# Substitutions in a nanobody against Acinetobacter populi cytochrome B

Target, cytochrome B: MMKKAFFTGIMVFNALMISNLSMAADLGEDMSILAKNYQAFNTAATTTDALQALAQMHTASLDAKQSTPMKLMDLPEDDPQIKAYQNAMDRLTTEIDEITDLVKAGKLEDAKQQGKVIEQMKSENHKLFK

Starting nanobody: QVQLQESGGGLVQAGGSLRLSCAASGRPVNLPRQAWFRQTPGKEREFVAAIRWLHGRPLYADSVKGRLTISRGNAKNTVSLQMNVLKPDDTAVYYCAADEDGFSDHYDYWGQGTQVTVSS

Computed backbone of the complex, before any changes:
């Protein structure tokens, strides 16, 4: 009894083929990442740690812009409230970048002082869009 | 292989002006942030100014505010530093720096430096 064995070449595709697909977190996850890393930034003792926290905040703010708050889910994309939300996320991203520039200039103390504006932004955004 | 090259340094009298330029060459690269540093002998390199391409609000060291202006050049990855009302304390080697990441605690690329000398 002879069984014919067929050797089928299986191409194992590298899982990295999908590495460029960005998985956006939902808005709640983005806000959690922002809050966690804002606290990490405030307590950072080194520029390296501060910049790592700011990088996470930057990514989360970009992801948050791509999300829609639950309060606004039934509105059309061109509604003024949707635009206001997106503009608020753009302002948050810009503020994170300005704080990052201070850290990279060797001004960590000034960066922490300016970072207090982010706390105010979070409070205002929560009132408007939650 | 990205190279930064400074130009525009030289000798100038106190109260005078110079304009430094920095251009990137080599492989194509996106440089979201470019900066100027300066160094005098025996001292650590100090920050002077930085600018981002996505938004235009520059950052300055306190010692140069109101006298030095960083701006984007006409060509991609080119920045300039307009230096007005120069003082002898501004005498230094000026370095251009850039990074691709934006969040590293160092700059990826540095120029070779251009000497600025301000005589009294």
């Amino acid at each position: 009894m002879m069984k014919k064995a067929f050797f089928t070449g299986i191409m194992v595709f590298n899982a990295l083929m999908i590495s460029n697909l960005s998985m956006a977190a939902d808005l709640g996850e983005d806000m959690s990442i922002l809050a966690k890393n804002y606290q990490a930034f405030n307590t950072a003792a080194t520029t390296t740690d501060a910049l790592q926290a700011l990088a996470q905040m930057h990514t989360a703010s970009l992801d948050a812009k791509q999300s829609t708050p639950m309060k606004l889910m039934d509105l059309p994309e061109d509604d003024p409230q949707i635009k206001a939300y997106q503009n608020a996320m753009d302002r948050l991203t810009t503020e994170i970048d300005e704080i990052t520039d201070l850290v990279k200039a060797g001004k960590l103390e000034d960066a922490k002082q300016q970072g207090k504006v982010i706390e105010q932004m979070k409070s205002e955004n929560h009132k408007l869009f939650k | 292989q990205v190279q930064l090259q400074e130009s525009g340094g030289g000798l100038v009298q106190a109260g005078g002006s110079l304009r430094l330029s920095c251009a990137a060459s080599g492989r194509p690269v996106n440089l979201p942030r470019q900066a100027w540093f300066r160094q005098t002998p025996g001292k650590e390199r100090e920050f002077v100014a930085a600018i981002r391409w996505l938004h235009g609000r520059p950052l300055y060291a306190d010692s140069v505010k109101g006298r030095l202006t960083i701006s984007r050049g006409n060509a991609k990855n080119t920045v300039s530093l307009q230096m007005n009302v120069l003082k002898p304390d501004d005498t230094a080697v000026y370095y251009c720096a850039a990074d691709e990441d934006g969040f590293s605690d160092h700059y990826d690329y540095w120029g070779q430096g251009t000497q600025v000398t301000v005589s009294s």

The site lay mainly on the target's helices. Binder F103, in CDR3, rested against target L54, A55, H58 and T100. Binder R33 and R52 formed salt bridges with target D101, while binder D99, S104 and Y107 gathered around target K104. Residues are numbered sequentially along each chain, not by an antibody scheme.

All structures and outcomes were computed rather than measured, with binding judged by how a structure prediction model scored each interface.

1. F103V caused a large predicted loss. The binder's ring had lain against target L54, A55, H58 and T100, and with valine no reliable pose emerged. A short, branched side chain probably could not cover this largely nonpolar patch.

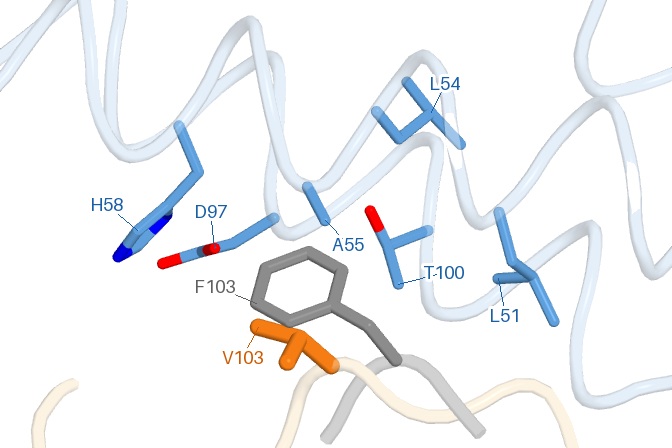
F103V laid onto the parent's pose near target L54, A55, H58 and T100, with the old side chain gray, the new one orange and target residues blue. These views use one predicted model apiece and draw its polar contacts as dashes; the discussion ignores those that don't recur across predictions.

2. G102T increased predicted affinity, and the variant became the parent. This CDR3 glycine had only grazed target T100 and K104, and threonine added just a light touch on target L51. However, binder H106 gained a backbone hydrogen bond to target K104, suggesting that the less flexible residue helped by shaping the loop.

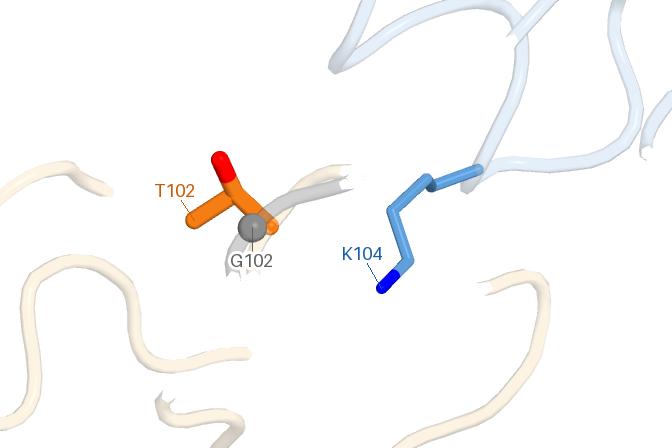
G102T beside target K104.

3. D101N/F103S/S104T was far inferior by the score and could not be placed with confidence. In the parent, binder D101 had brushed target K104, and binder S104 had bonded to it through the backbone. Trading the F103 ring for a small polar group was a likely cause, given variant 1, although the substitutions were not separated.

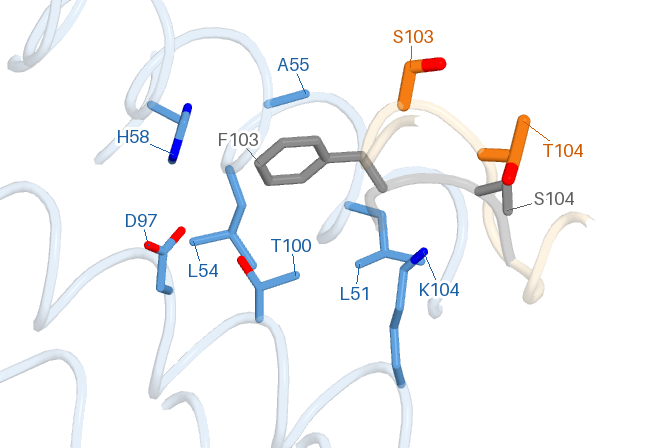
F103S and S104T with target L54, A55, H58, T100 and K104.

4. D105P was predicted to be harmful and was dropped. The binder's aspartate had hydrogen-bonded to target T48, whereas proline leaned on target L51. Binder R52 gained a hydrogen bond to the backbone of target D97, but binder H106 lost its bond to target K104. In this parent, the new contacts apparently did not repay the lost ones.

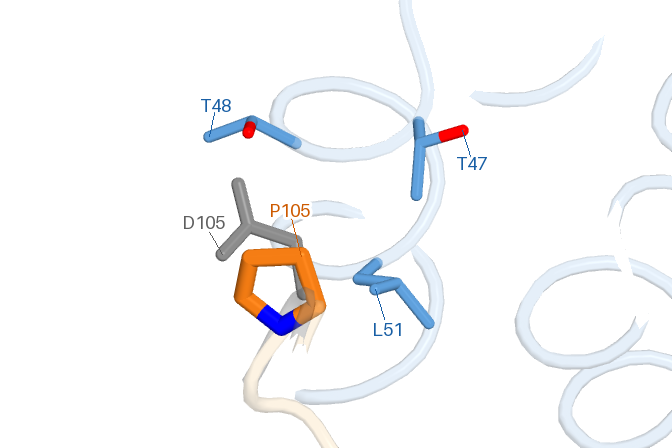
D105P among target T47, T48 and L51.

5. R33L/H106D/Y107F left predicted affinity about the same, so the parent stayed. In CDR1, leucine gave up the salt bridge to target D101 but packed against both that residue and target K104, and it removed a positive charge from beside the lysine. Binder position 106 lost its backbone bond to target K104, while F107 kept the tyrosine's packing. Binder D105 now packed against target T48 and bonded to its backbone. Gains and losses may have cancelled.

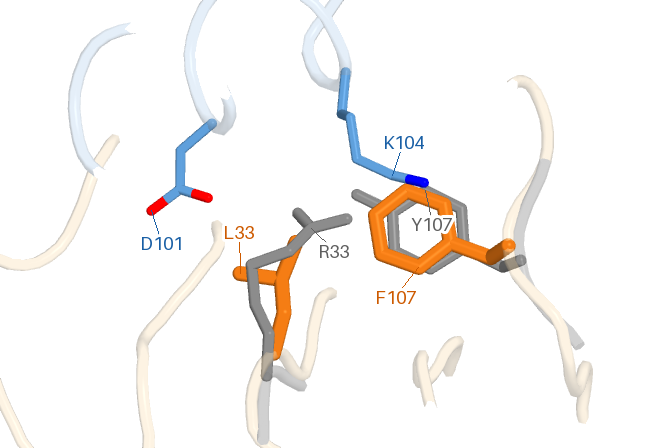
R33L and Y107F beside target D101 and K104.

6. D101Y/S104N/Y107V brought a predicted gain and was carried forward. Binder position 101 shifted its faint contact from target K104 to A55, N104 kept the backbone bond to target K104, and V107 lost the packing on that lysine. The firmer new contacts appeared elsewhere: binder H55 settled against target D97, and binder D105 packed against and hydrogen-bonded to target T47. The nanobody may have seated itself better, but no single substitution could be credited.

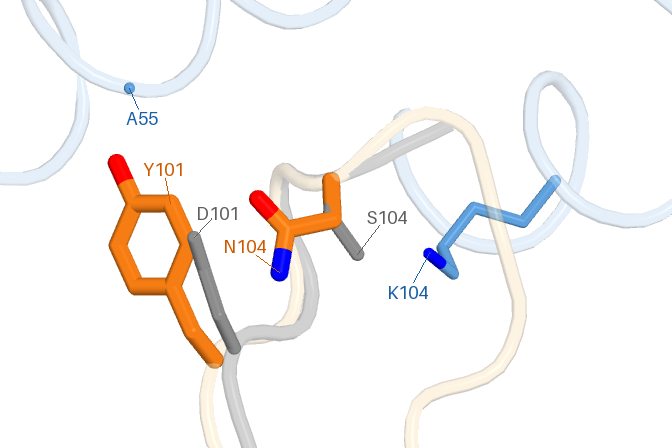
S104N and D101Y with target A55 and K104.

7. V107F was predicted to destabilize the complex greatly, leaving no dependable pose. The binder's valine had made no lasting target contact. Earlier designs had accommodated tyrosine or phenylalanine here, so the ring perhaps conflicted with a CDR3 that now carried Y101 and N104.

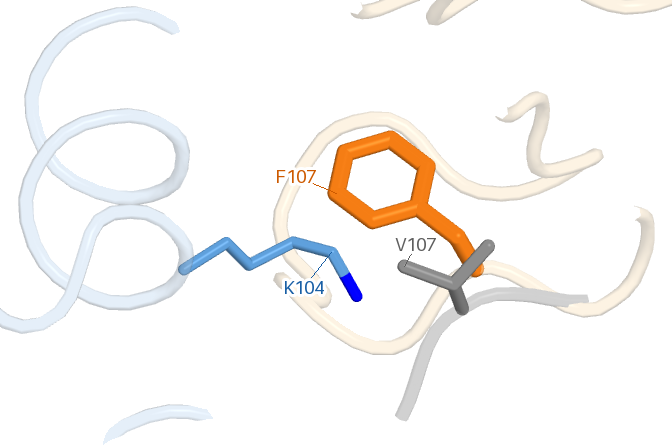
V107F laid onto the parent's pose near target K104.

8. With R33K/G56T/R57K, predicted affinity decreased sharply and the pose became uncertain. Binder R33 had paired with target D101. In CDR2, R57 had held target E98 by a salt bridge and a backbone hydrogen bond, and G56 had skimmed target T94 and E98. Lysine keeps arginine's charge but lacks its reach and its broad hydrogen-bonding group. That difference, or crowding by threonine, may have been responsible.

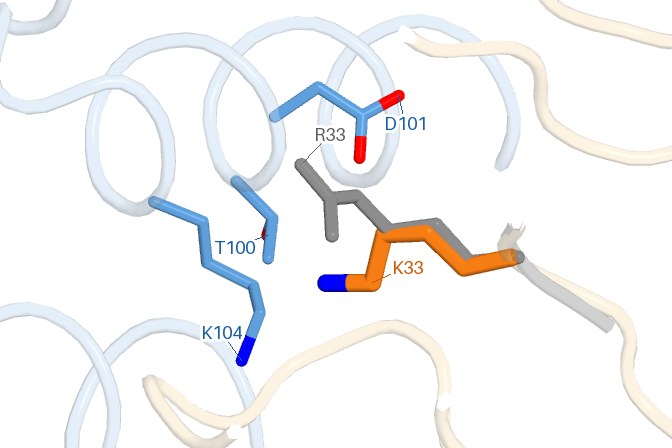
R33K laid onto the parent's pose near target T100, D101 and K104.

9. G56L/N104Y/D105E produced a large predicted loss, with no trustworthy placement. Binder G56 had sat close to target T94 and E98, and N104 had bonded to target K104. Binder D105 had hydrogen-bonded to target T47 and T48 while packing against them and L51. Every substitution added bulk, so crowding was plausible, though its source was unresolved.

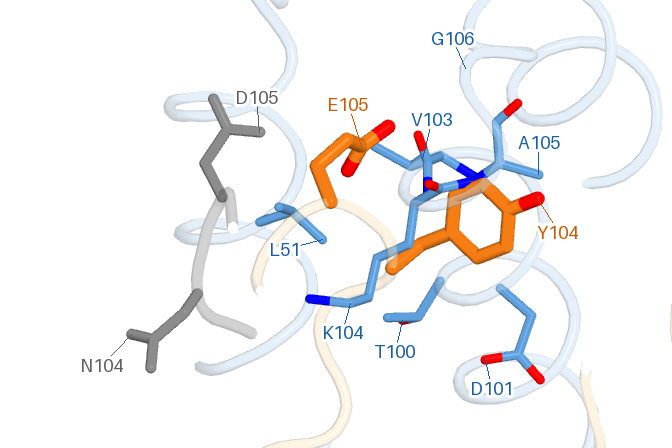
D105E and N104Y laid onto the parent's pose near target L51, T100, V103 and K104.

10. D99S/Y101F/D105P was predicted to be very harmful, and its binding mode was left undefined. Serine removed the charge with which binder D99 had paired with target K104, and proline removed the side chain that bonded to target T47 and T48. Binder Y101 had only brushed target A55, so the lost polar contacts seemed the likelier cause.

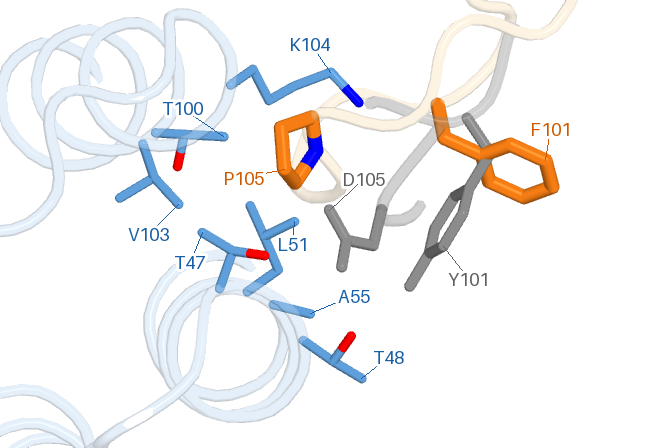
D105P and Y101F laid onto the parent's pose near target T47, T48, L51 and A55.

11. E100S was far inferior to the parent by the score and yielded no convincing complex. Binder E100 had made no persistent target contact, so the contacts did not explain this. The glutamate may have supported the conformation of CDR3.

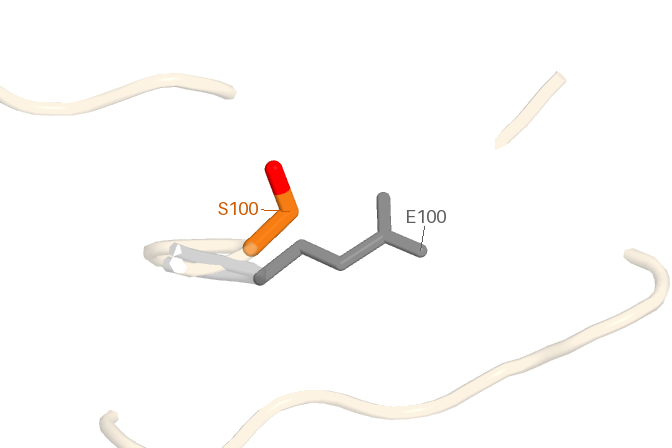
E100S laid onto the parent's pose, with no target residue close enough to draw.

12. P32Y/H55T/F103Y greatly decreased predicted affinity, and the model settled on no pose. Binder P32 had lacked a regular target partner, but H55 had packed against target T94 and D97 and hydrogen-bonded to the latter. Threonine may have been too short to do the same, and the hydroxyl added at binder position 103 may have fitted poorly near target L54 and A55. Neither effect was isolated.

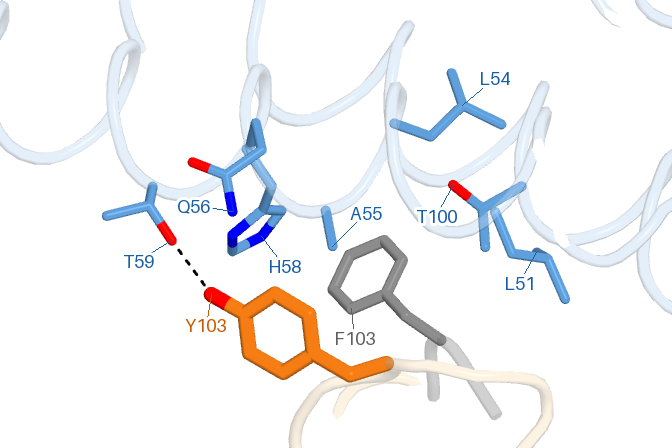
F103Y with target L54, A55, H58 and T100.

13. V29D led to a large predicted loss. Neither residue at this CDR1 position engaged the target steadily, yet binder R57 lost its backbone bond to target E98, and binder D105 its packing on target T47. A charge in place of a nonpolar side chain may have disturbed the packing that supports the loops.

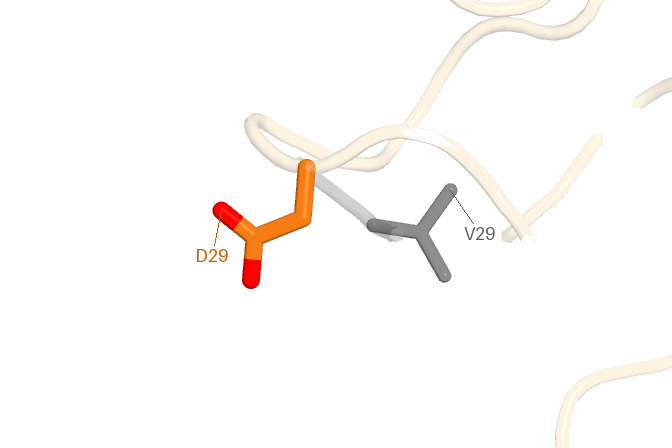
V29D with the parent laid onto the new pose and no target residue close enough to draw.

14. Q34M/T102Y/D105P was predicted to destabilize the complex severely, and no credible pose remained. Binder Q34 had no stable target contact, whereas T102 by now made a backbone bond to target K104, and D105 bonded to target T47 and T48. A bulky tyrosine might have displaced the loop from the lysine, but the other substitutions could have contributed.

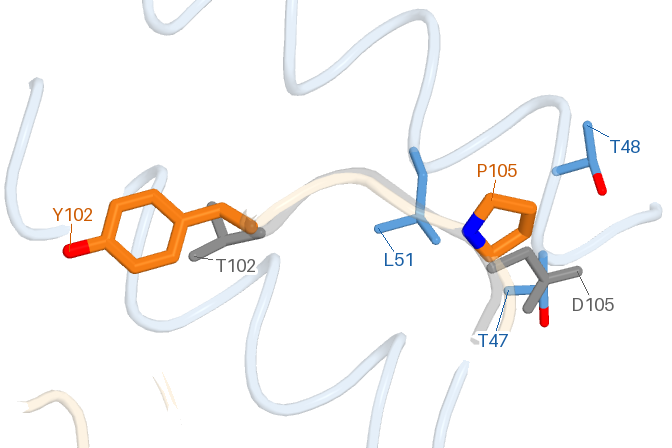
D105P and T102Y with target T47, T48 and L51.

15. R33L/Q34M/D105P was superior by the score and became the parent. Binder L33 again exchanged a salt bridge for packing against target D101 and K104, and binder R52 gained packing on target D101. Binder M34 made no steady contact, and P105 only grazed target T47, T48 and L51. Relief of repulsion near target K104 may have helped. Yet R33L had been part of a neutral variant and D105P alone had been a predicted loss, so the gain seemed to depend on context. The result also cast suspicion on T102Y in variant 14.

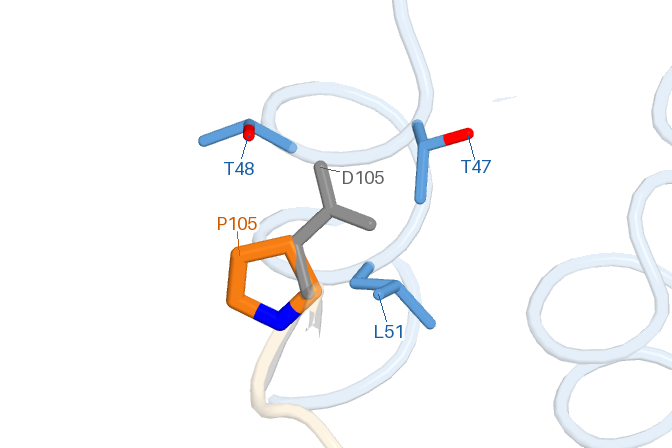
D105P beside target T47, T48 and L51.

16. V29D/H106D/V107F decreased predicted affinity and was not kept. Binder D29 found no steady target partner, D106 retained the backbone bond to target K104, and F107 packed against that lysine. Binder P105 gained packing on target T47 and L51, but binder T102 lost its backbone bond to target K104. The added packing apparently did not compensate, and both V29D and V107F had been predicted to be harmful alone.

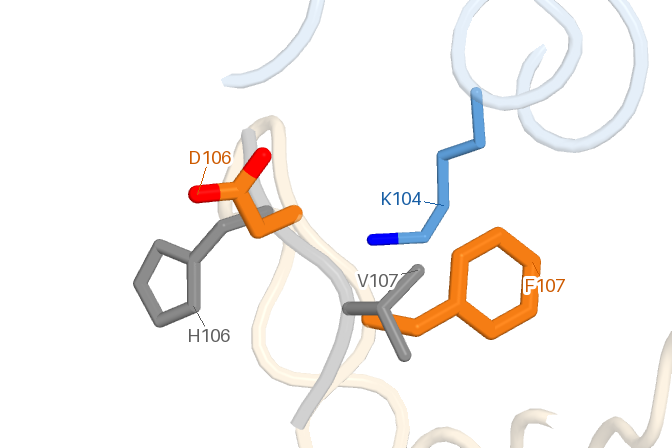
H106D and V107F beside target K104.

The best design was variant 15, which carried R33L/Q34M/D101Y/G102T/S104N/D105P/Y107V. It was far superior to the start by the score, and its interface was modelled with confidence.

Final nanobody: QVQLQESGGGLVQAGGSLRLSCAASGRPVNLPLMAWFRQTPGKEREFVAAIRWLHGRPLYADSVKGRLTISRGNAKNTVSLQMNVLKPDDTAVYYCAADEYTFNPHVDYWGQGTQVTVSS

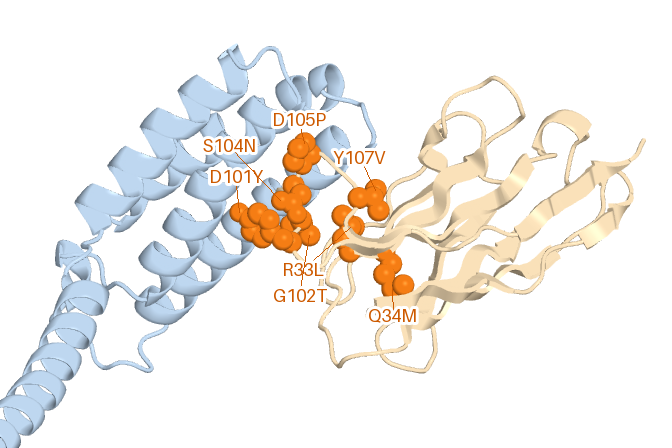
The final complex, with the target pale blue, the binder pale orange and side chains that differ from the start as orange spheres.

The predictions favored a binder with phenylalanine at position 103, covering target L54, A55, H58 and T100. They favored meeting target K104 with an acidic side chain, binder D99, and with backbone hydrogen bonds from binder T102, N104 and H106, which suggested that loop shape mattered alongside side-chain chemistry. Leucine at binder position 33 packed beside this lysine without bringing a like charge.

The target's acidic stretch was best matched by basic and hydrogen-bonding side chains in CDR2: R52 against target D97 and D101, H55 against target T94 and D97, and R57 against target E98. The framework completed the interface, with F47 on target A105, L59 on target D101 and L102, and D62 paired with target K107.

The predictions argued against shrinking binder F103, placing aspartate at 29 or serine at 100, and adding phenylalanine at 107 once Y101 and N104 were present. Larger residues at binder position 56 and tyrosine at 102 were also disfavored, though only in combinations, and proline at 105 depended on its surroundings. Even positions with no steady target contact could not safely be treated as free to change.